Shaping an antibody Fv against a pyridoxamine 5'-phosphate oxidase family protein

A tryptophan on a proline-rich loop marks this site on the target, a pyridoxamine 5'-phosphate oxidase family protein from a Deltaproteobacteria bacterium. The rest of the site includes basic side chains and strands that offer nonpolar patches and backbone hydrogen bonds. Every structure and outcome here is a computed prediction, with nothing measured.

Target sequence: MPEWSADGMEILEQPECEGFLKRAGVGLLAMAGVAAPVVRPVNFAVHEDYILIRTGEGQILDAACAAEAASFVITDVDRFEHSGWSVVVVGTLMERSSLGDVEDVPLRPWSKADKHHFVGLSIQDISGRRLAAARMP

Starting antibody Fv: VH: EVQLVESGPGLVQPSQSLSITCTVSGFSLDFLIIHWVRQSPGKGLEWLGVIDFDGDTAYNAAFISRLSITKDNSKSQVFFKMNSLQPNDTAVYYCDRGHVLSPSEDYWGQGTLVTVSA VL: DVLMTQSPLSLPVSLGDQASISCRSSQTLLYSNGNNYLEWYLQKPGQSPKLLIYKASNRAYGVPDRFSGSGSGTDFTLKISRVEAEDLGVYYCFQDLHASFTFGGGTKLEIK

The two are predicted to dock like this:
């Protein structure tokens, strides 16, 4: 039976969260910042048991080289129906650039001229919620 | 309300350049991915290229030598430029956005007709 | 480029009929992660295209459940279980695994 939060959102079971994650291609990566967390949109794919991101030199790569903790959010929200779902992953960033098979992963079709590095986020915790448009009977 | 509006020249002479501006309202381009697609009677729908939230681009190989996509986040505008137009480039040109928070919800502009005179 | 072949080119139906549209690709759209990188779009007369199905079988948000996508590899099908007037228009498949990305030639769904 699905679990419900106090505000009427369905709590998603882990297999459904994993299904959403596998089918998604963009998400928000949240990392530690100086004054407040920094949130960056990224293209991603699930590869093996981690979230794979292609990136260039910068904050994401630095955080991965330092093995920093990060959170990752995917969502699909209908603004007019006020319904949708979200999935949150918590894990640890790590550099994956030395793995040969990551270059074949279909991380969106854009140019990779400045993005020569691959970063993985382990899936240490995964949770999700759904808000349906129809009210509960 | 979120809108995408293409603004282009309408009529272009052969061998000239085409410039189309896609103006996006309602959201920051920092969270958007913009695709360009054209539609012609002879070739149907053709994907031309994309620019993502970081400004990275990819182009259809048939157009890469003459196509450039750029943007200005502060103006909420994406710029499509294609050189060396010929009559078979006559088409309706669309910009289409994807959004990080609503990836299965797409928004297409209404399209702008570009005619290359014979 | 990956060739996307749709059939039929025109599909006359009566309202309430089931409709079935085929799309075949010249290369596999199935990736090792188990996803098929195939989308379906509907373009109604005078309108821009609208996403219906992504990754072969997943309905975009807000798309009625009478639409279903199936298939894997090189063969894909879009089904409409009970055609309504709002479903009329041209349906396109689209692949986004192999750059350059390509559309099918379209299938016009129209009233008999």
């Amino acid at each position: 039976m699905p679990e419900w939060s106090a505000d009427g959102m369905e709590i998603l079971e882990q297999p459904e969260c994993e299904g959403f994650l596998k089918r998604a291609g963009v998400g928000l990566l949240a990392m530690a910042g100086v004054a407040a967390p920094v949130v960056r949109p990224v293209n991603f794919a699930v590869h093996e048991d981690y979230i794979l991101i292609r990136t260039g030199e910068g904050q994401i790569l630095d955080a991965a080289c330092a093995a920093e903790a990060a959170s990752f959010v995917i969502t699909d929200v209908d603004r007019f129906e006020h319904s949708g779902w979200s999935v949150v992953v918590v894990g640890t960033l790590m550099e994956r650039s030395s793995l040969g098979d990551v270059e074949d992963v279909p991380l969106r079709p854009w140019s990779k001229a400045d993005k020569h590095h691959f970063v993985g986020l382990s899936i240490q915790d995964i949770s999700g919620r759904r808000l349906a448009a129809a009210r509960m009977p | 309300e979120v809108q995408l509006v293409e603004s282009g020249p309408g009529l272009v002479q052969p061998s000239q350049s085409l410039s189309i501006t896609c103006t996006v309202s309602g959201f920051s381009l920092d969270f958007l991915i913009i695709h360009w697609v054209r539609q012609s009677p002879g070739k149907g729908l053709e994907w031309l290229g994309v620019i993502d939230f970081d400004g990275d681009t990819a182009y259809n190989a048939a157009f890469i030598s003459r196509l450039s996509i750029t943007k200005d986040n502060s103006k909420s505008q994406v710029f499509f430029k294609m050189n060396s137009l010929q009559p078979n480039d006559t088409a309706v040109y669309y910009c289409d956005r994807g959004h990080v928070l609503s990836p299965s919800e797409d928004y297409w502009g209404q399209g702008t007709l570009v005619t290359v005179s014979a | 480029d990956v060739l996307m072949t749709q059939s039929p080119l025109s599909l006359p139906v009566s309202l309430g009929d089931q409709a079935s549209i085929s799309c075949r690709s010249s290369q596999t759209l199935l990736y090792s992660n188990g996803n098929n990188y195939l989308e379906w779009y509907l373009q109604k007369p005078g309108q821009s295209p609208k996403l219906l199905i992504y990754k072969a079988s997943n309905r975009a948000y807000g798309v009625p459940d009478r639409f279903s996508g199936s298939g894997s590899g090189t063969d894909f099908t879009l089904k409409i279980s009970r055609v309504e007037a709002e479903d009329l228009g041209v349906y396109y498949c689209f692949q986004d695994l192999h750059a350059s990305f390509t559309f099918g030639g379209g299938t016009k769904l129209e009233i008999k």

Binder residues carry H: or L: for the heavy or light chain, and target residues have no prefix. Numbering runs sequentially along each chain, without an antibody scheme. At the start, CDR-H3 lies against T75 to V77, CDR-H2 meets R40 to N43 and K115, and the light chain touches the loop leading to W110. Each mutant is compared with the parent sequence, the best design so far.

What does L:D96Q do in CDR-L3? It ranks worse. The aspartate forms a salt bridge with R108, whereas glutamine only grazes that arginine. An amide is polar but uncharged, so the missing charge pair is the likely cost.

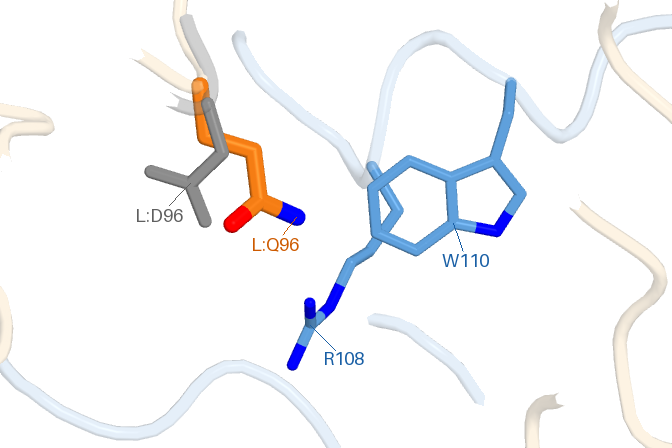
L:D96Q is shown near R108 and W110, with the old side chain gray, the new one orange and the target residues blue. These views use one predicted model apiece and draw its polar contacts as dashes; only those that persist from model to model count as bonds in the text.

How does H:P103F fare in CDR-H3? It is a large predicted loss. Proline rests against D76, and with phenylalanine the binder cannot be placed reliably on the target. A bulky ring may not fit so close to the strand, although there are no dependable new contacts to confirm this.

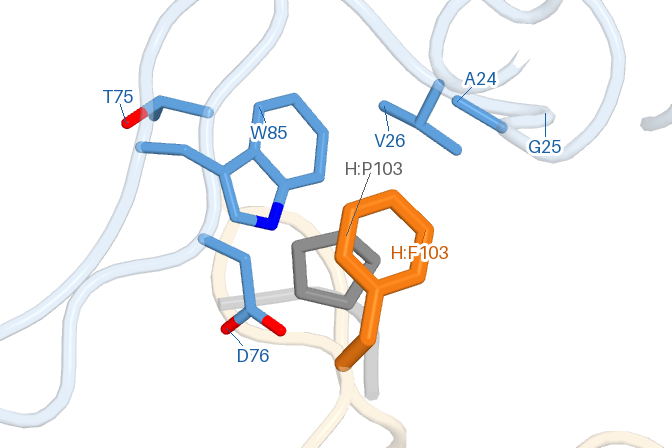
H:P103F is shown among target residues including V26, T75, D76 and W85.

What follows from H:I33S+H:P103E, in CDR-H1 and CDR-H3? The mutant ranks far worse. In the parent sequence, H:I33 lies against W110 and H:P103 against D76, while the mutant's position is uncertain. Serine offers less nonpolar surface to the tryptophan, and glutamate could bring a negative charge next to an aspartate. Either substitution, or both, could be responsible.

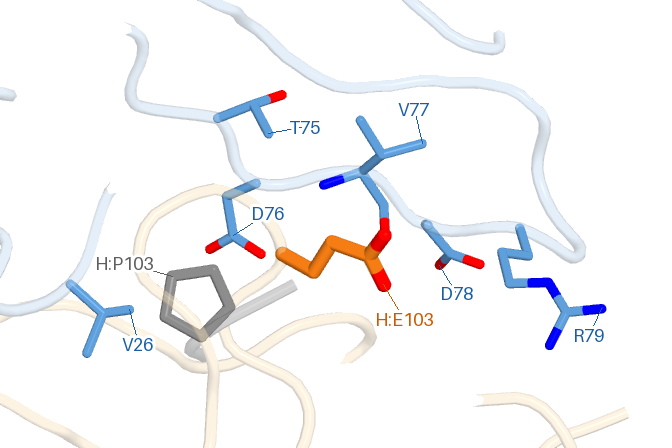
H:P103E is laid onto the parent's pose beside V26 and T75 to R79.

Does H:Y107I, at the end of CDR-H3, change the ranking? It comes out about level, and the parent sequence stays. Tyrosine only brushes F80, and isoleucine is just as marginal against R79. The position seems peripheral enough to do without an aromatic ring.

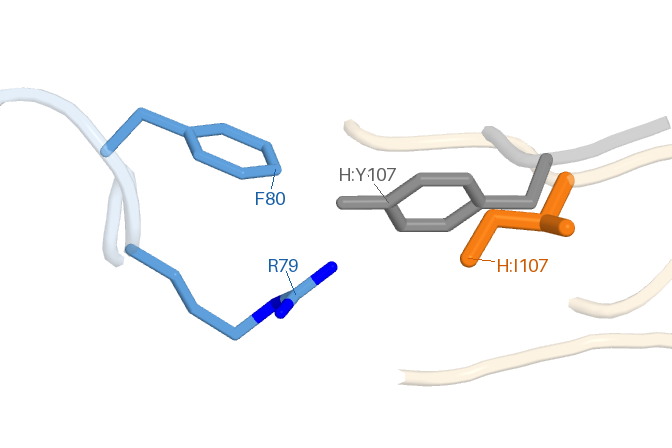
H:Y107I appears with R79 and F80.

Where does L:F101Y, in CDR-L3, leave the design? It ranks about the same and is not kept. Phenylalanine sits against P109, while tyrosine makes only glancing contact with R108 and W110. The added hydroxyl appears tolerated but finds no steady hydrogen bond to the target.

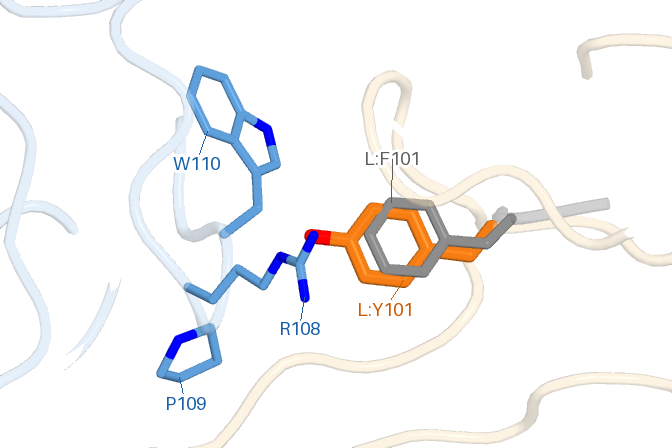
L:F101Y is drawn beside R108, P109 and W110.

What happens with H:P103S in CDR-H3? The prediction is essentially unchanged, so proline remains. Serine replaces the ring's packing against D76 with backbone and side-chain hydrogen bonds to it. Elsewhere, packing is lost between H:D56 and K115 and between L:Y61 and D78, which may offset those bonds. Set beside phenylalanine and glutamate, serine suggests that small size matters more here than proline's rigidity.

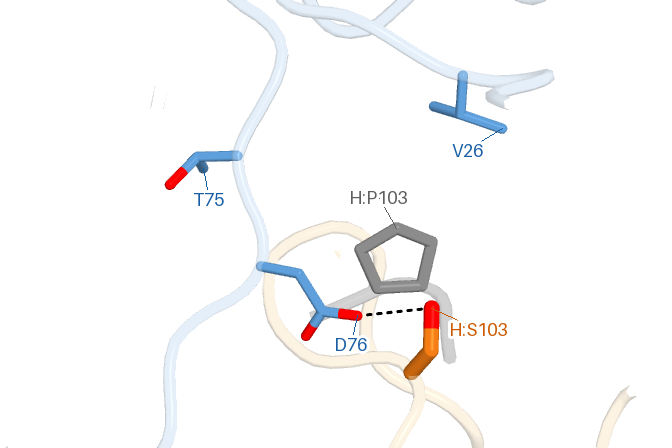
H:P103S is shown with V26, T75 and D76.

How does H:F27R in CDR-H1 compare? It is computed to be unfavorable. Phenylalanine has no consistent contact with the target, but arginine brings a positive charge close to R79. Repulsion is a plausible cause, and removing the ring might also disturb the shape of the binder's own loop.

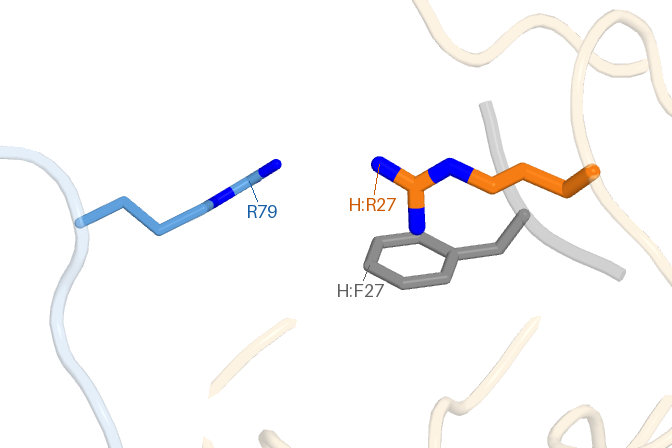
H:F27R appears with R79.

What is the effect of H:L101R in CDR-H3? The mutant comes out behind in the prediction. Leucine nestles against T75 while its backbone hydrogen bonds to the backbone of V77, and arginine merely skims V26. The bond from H:S102 to V77 and the salt bridge from H:D54 to K115 also disappear, though L:Y61 gains a hydrogen bond to D78. Leucine probably seats the loop against the strand in a way that a long, charged side chain does not.

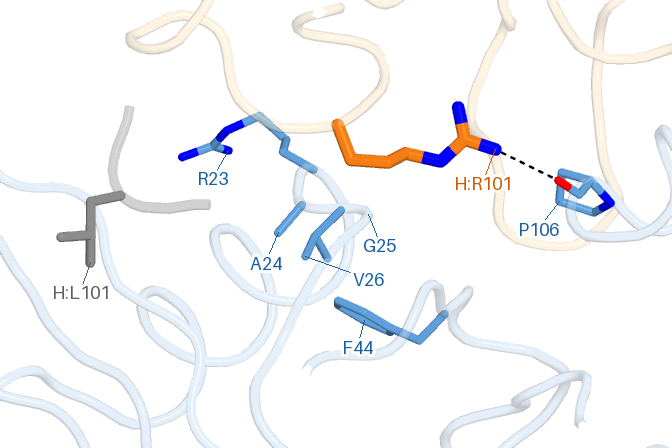
H:L101R is shown near R23 to V26, F44 and P106, with the old binder laid onto the new pose.

What does H:E105M+H:Y107M do in CDR-H3? It is far inferior by the score. The original residues touch the target only lightly, H:E105 at V77 and F80 and H:Y107 at F80, yet the mutant has no trustworthy placement. Such faint contacts do not explain the result. The earlier tolerance of isoleucine at H:107 casts some suspicion on H:E105M, but neither methionine is tested alone.

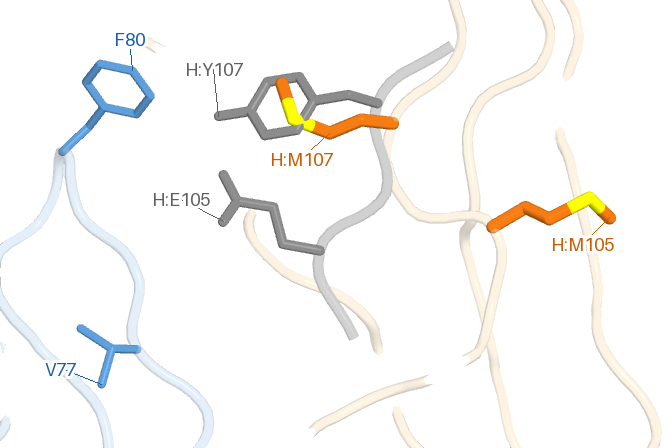
H:E105M+H:Y107M is laid onto the parent's pose beside V77 and F80.

How does H:F53I+H:S102K, spanning CDR-H2 and CDR-H3, turn out? It is a predicted loss. Isoleucine keeps the phenylalanine's contact with P41 and V42 but not with N43. Lysine gives up the serine's hydrogen bond to the V77 backbone and puts a positive charge near R79. H:L101 also stops packing against T75, as does H:P103 against D76. Both the smaller nonpolar surface and the repulsion could contribute, and the pair cannot separate them.

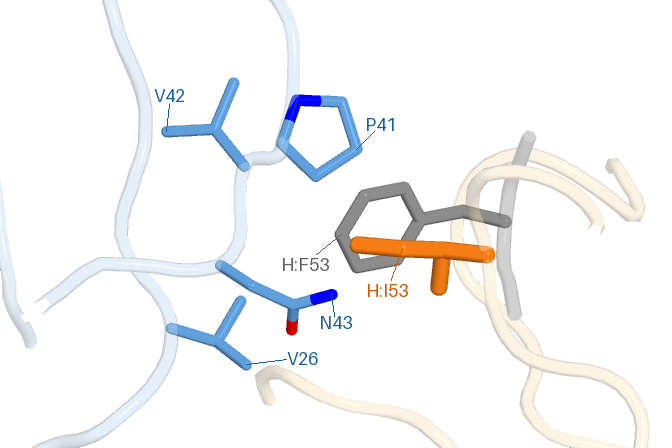
H:F53I is drawn with V26, P41, V42 and N43.

What comes of H:G98V, at the start of CDR-H3? It ranks better and becomes the parent sequence. Neither glycine nor valine touches the target steadily, so contacts do not account for the gain. Valine restricts backbone motion much more than glycine does, and it may help the loop hold a suitable shape.

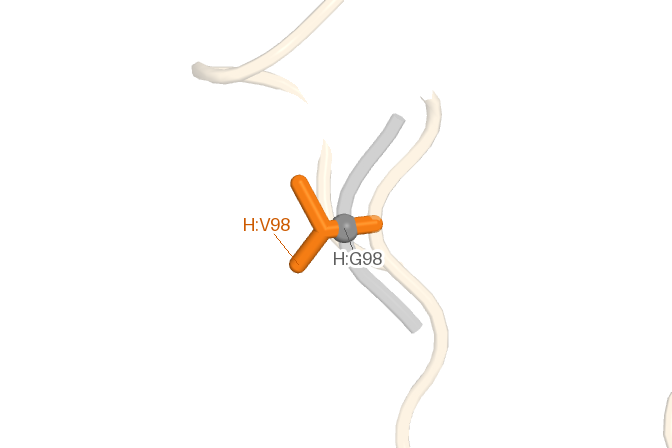
H:G98V is shown with no target residue close enough to be drawn.

Where does H:T57L+L:F101V, in CDR-H2 and CDR-L3, place the design? It comes out ahead in the prediction, and both substitutions are carried forward. H:T57 has a backbone hydrogen bond to S111, whereas leucine only grazes P109 and S111. L:F101, which in this parent lies against R108 and W110, becomes a valine that keeps the W110 contact. L:N58 also gains a hydrogen bond to R23. A smaller side chain beside the tryptophan may let the light chain settle differently, but neither substitution can take the credit alone.

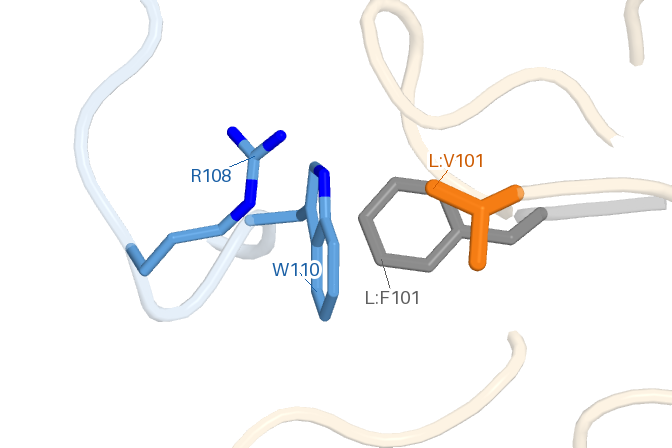
L:F101V appears beside R108 and W110.

How does H:S102D fare in CDR-H3? It ranks far worse, and serine stays. Aspartate trades the hydrogen bond to the V77 backbone for a salt bridge with R79, and the binder shifts. L:N33 and L:N35 gain contacts with R23, but H:L101 loses both its packing against T75 and its backbone bond to V77, and H:F53 no longer lies against N43. The new charge pair appears to be a poor exchange for the loop's alignment with the strand.

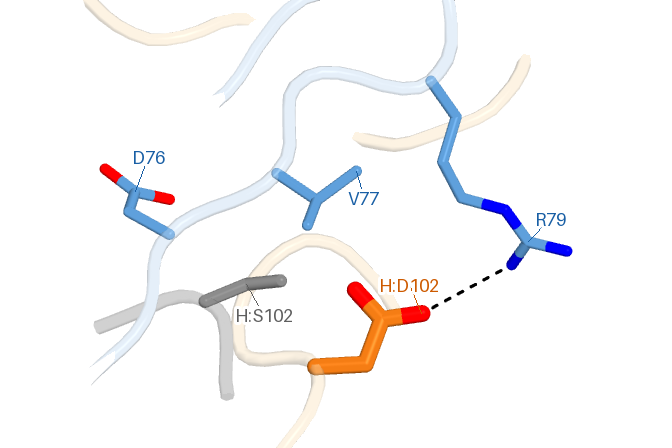
H:S102D is shown with D76, V77 and R79.

What does L:A99F do in CDR-L3? It is computed to be favorable and joins the parent sequence. Alanine already touches W110, and phenylalanine keeps the same partner. Its broad aromatic ring probably covers more of the tryptophan than a methyl group can.

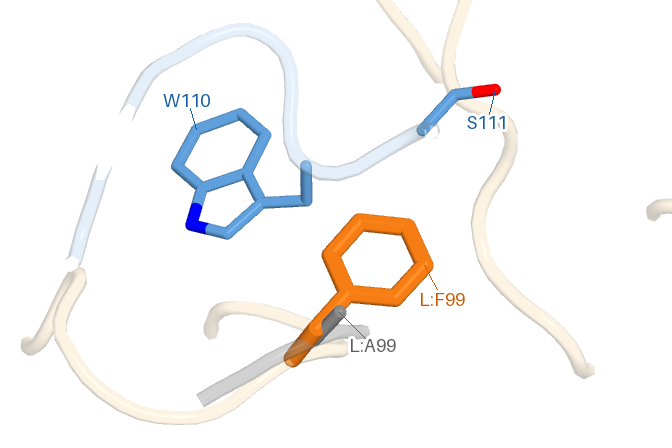
L:A99F is drawn beside W110 and S111.

The best design overall carries H:T57L+H:G98V+L:A99F+L:F101V. It ranks far better than the start, and its interface is predicted with confidence.

Final sequence: VH: EVQLVESGPGLVQPSQSLSITCTVSGFSLDFLIIHWVRQSPGKGLEWLGVIDFDGDLAYNAAFISRLSITKDNSKSQVFFKMNSLQPNDTAVYYCDRVHVLSPSEDYWGQGTLVTVSA VL: DVLMTQSPLSLPVSLGDQASISCRSSQTLLYSNGNNYLEWYLQKPGQSPKLLIYKASNRAYGVPDRFSGSGSGTDFTLKISRVEAEDLGVYYCFQDLHFSVTFGGGTKLEIK

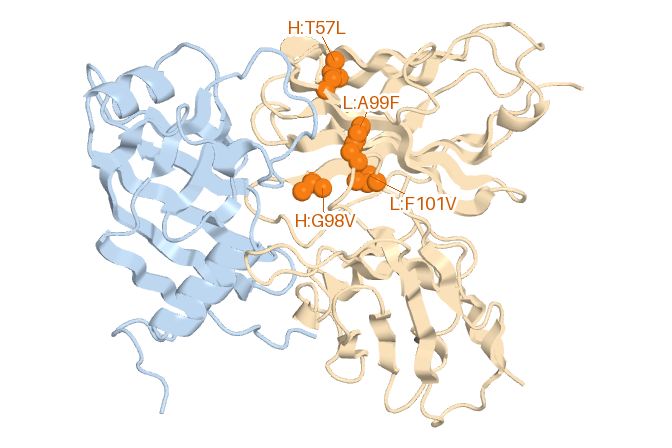
The whole final complex shows the target in pale blue and the binder in pale orange, with the side chains that differ from the start as orange spheres.

The predictions favor a nonpolar surround for W110, supplied in the final model by H:W47, H:V50, an aromatic ring at L:99 and valine at L:101. They also favor an acid at L:96 to pair with R108. H:F31 and H:F53 cover the patch around P41, while H:D54 pairs with R40 and K115 and H:D56 with K115, although no mutant isolates these roles.

Along T75 to V77, the preferred CDR-H3 has leucine at H:101, serine at H:102 to bond with the target backbone, and a small residue such as proline or serine at H:103. Valine is favored over glycine at H:98 even without a steady target contact. The predictions argue against bulk at H:103, arginine at H:101, a positive charge near R79, and replacing H:E105 and H:Y107 together with methionine. They also disfavor gaining a salt bridge to R79 at the expense of the hydrogen bonds to the V77 backbone.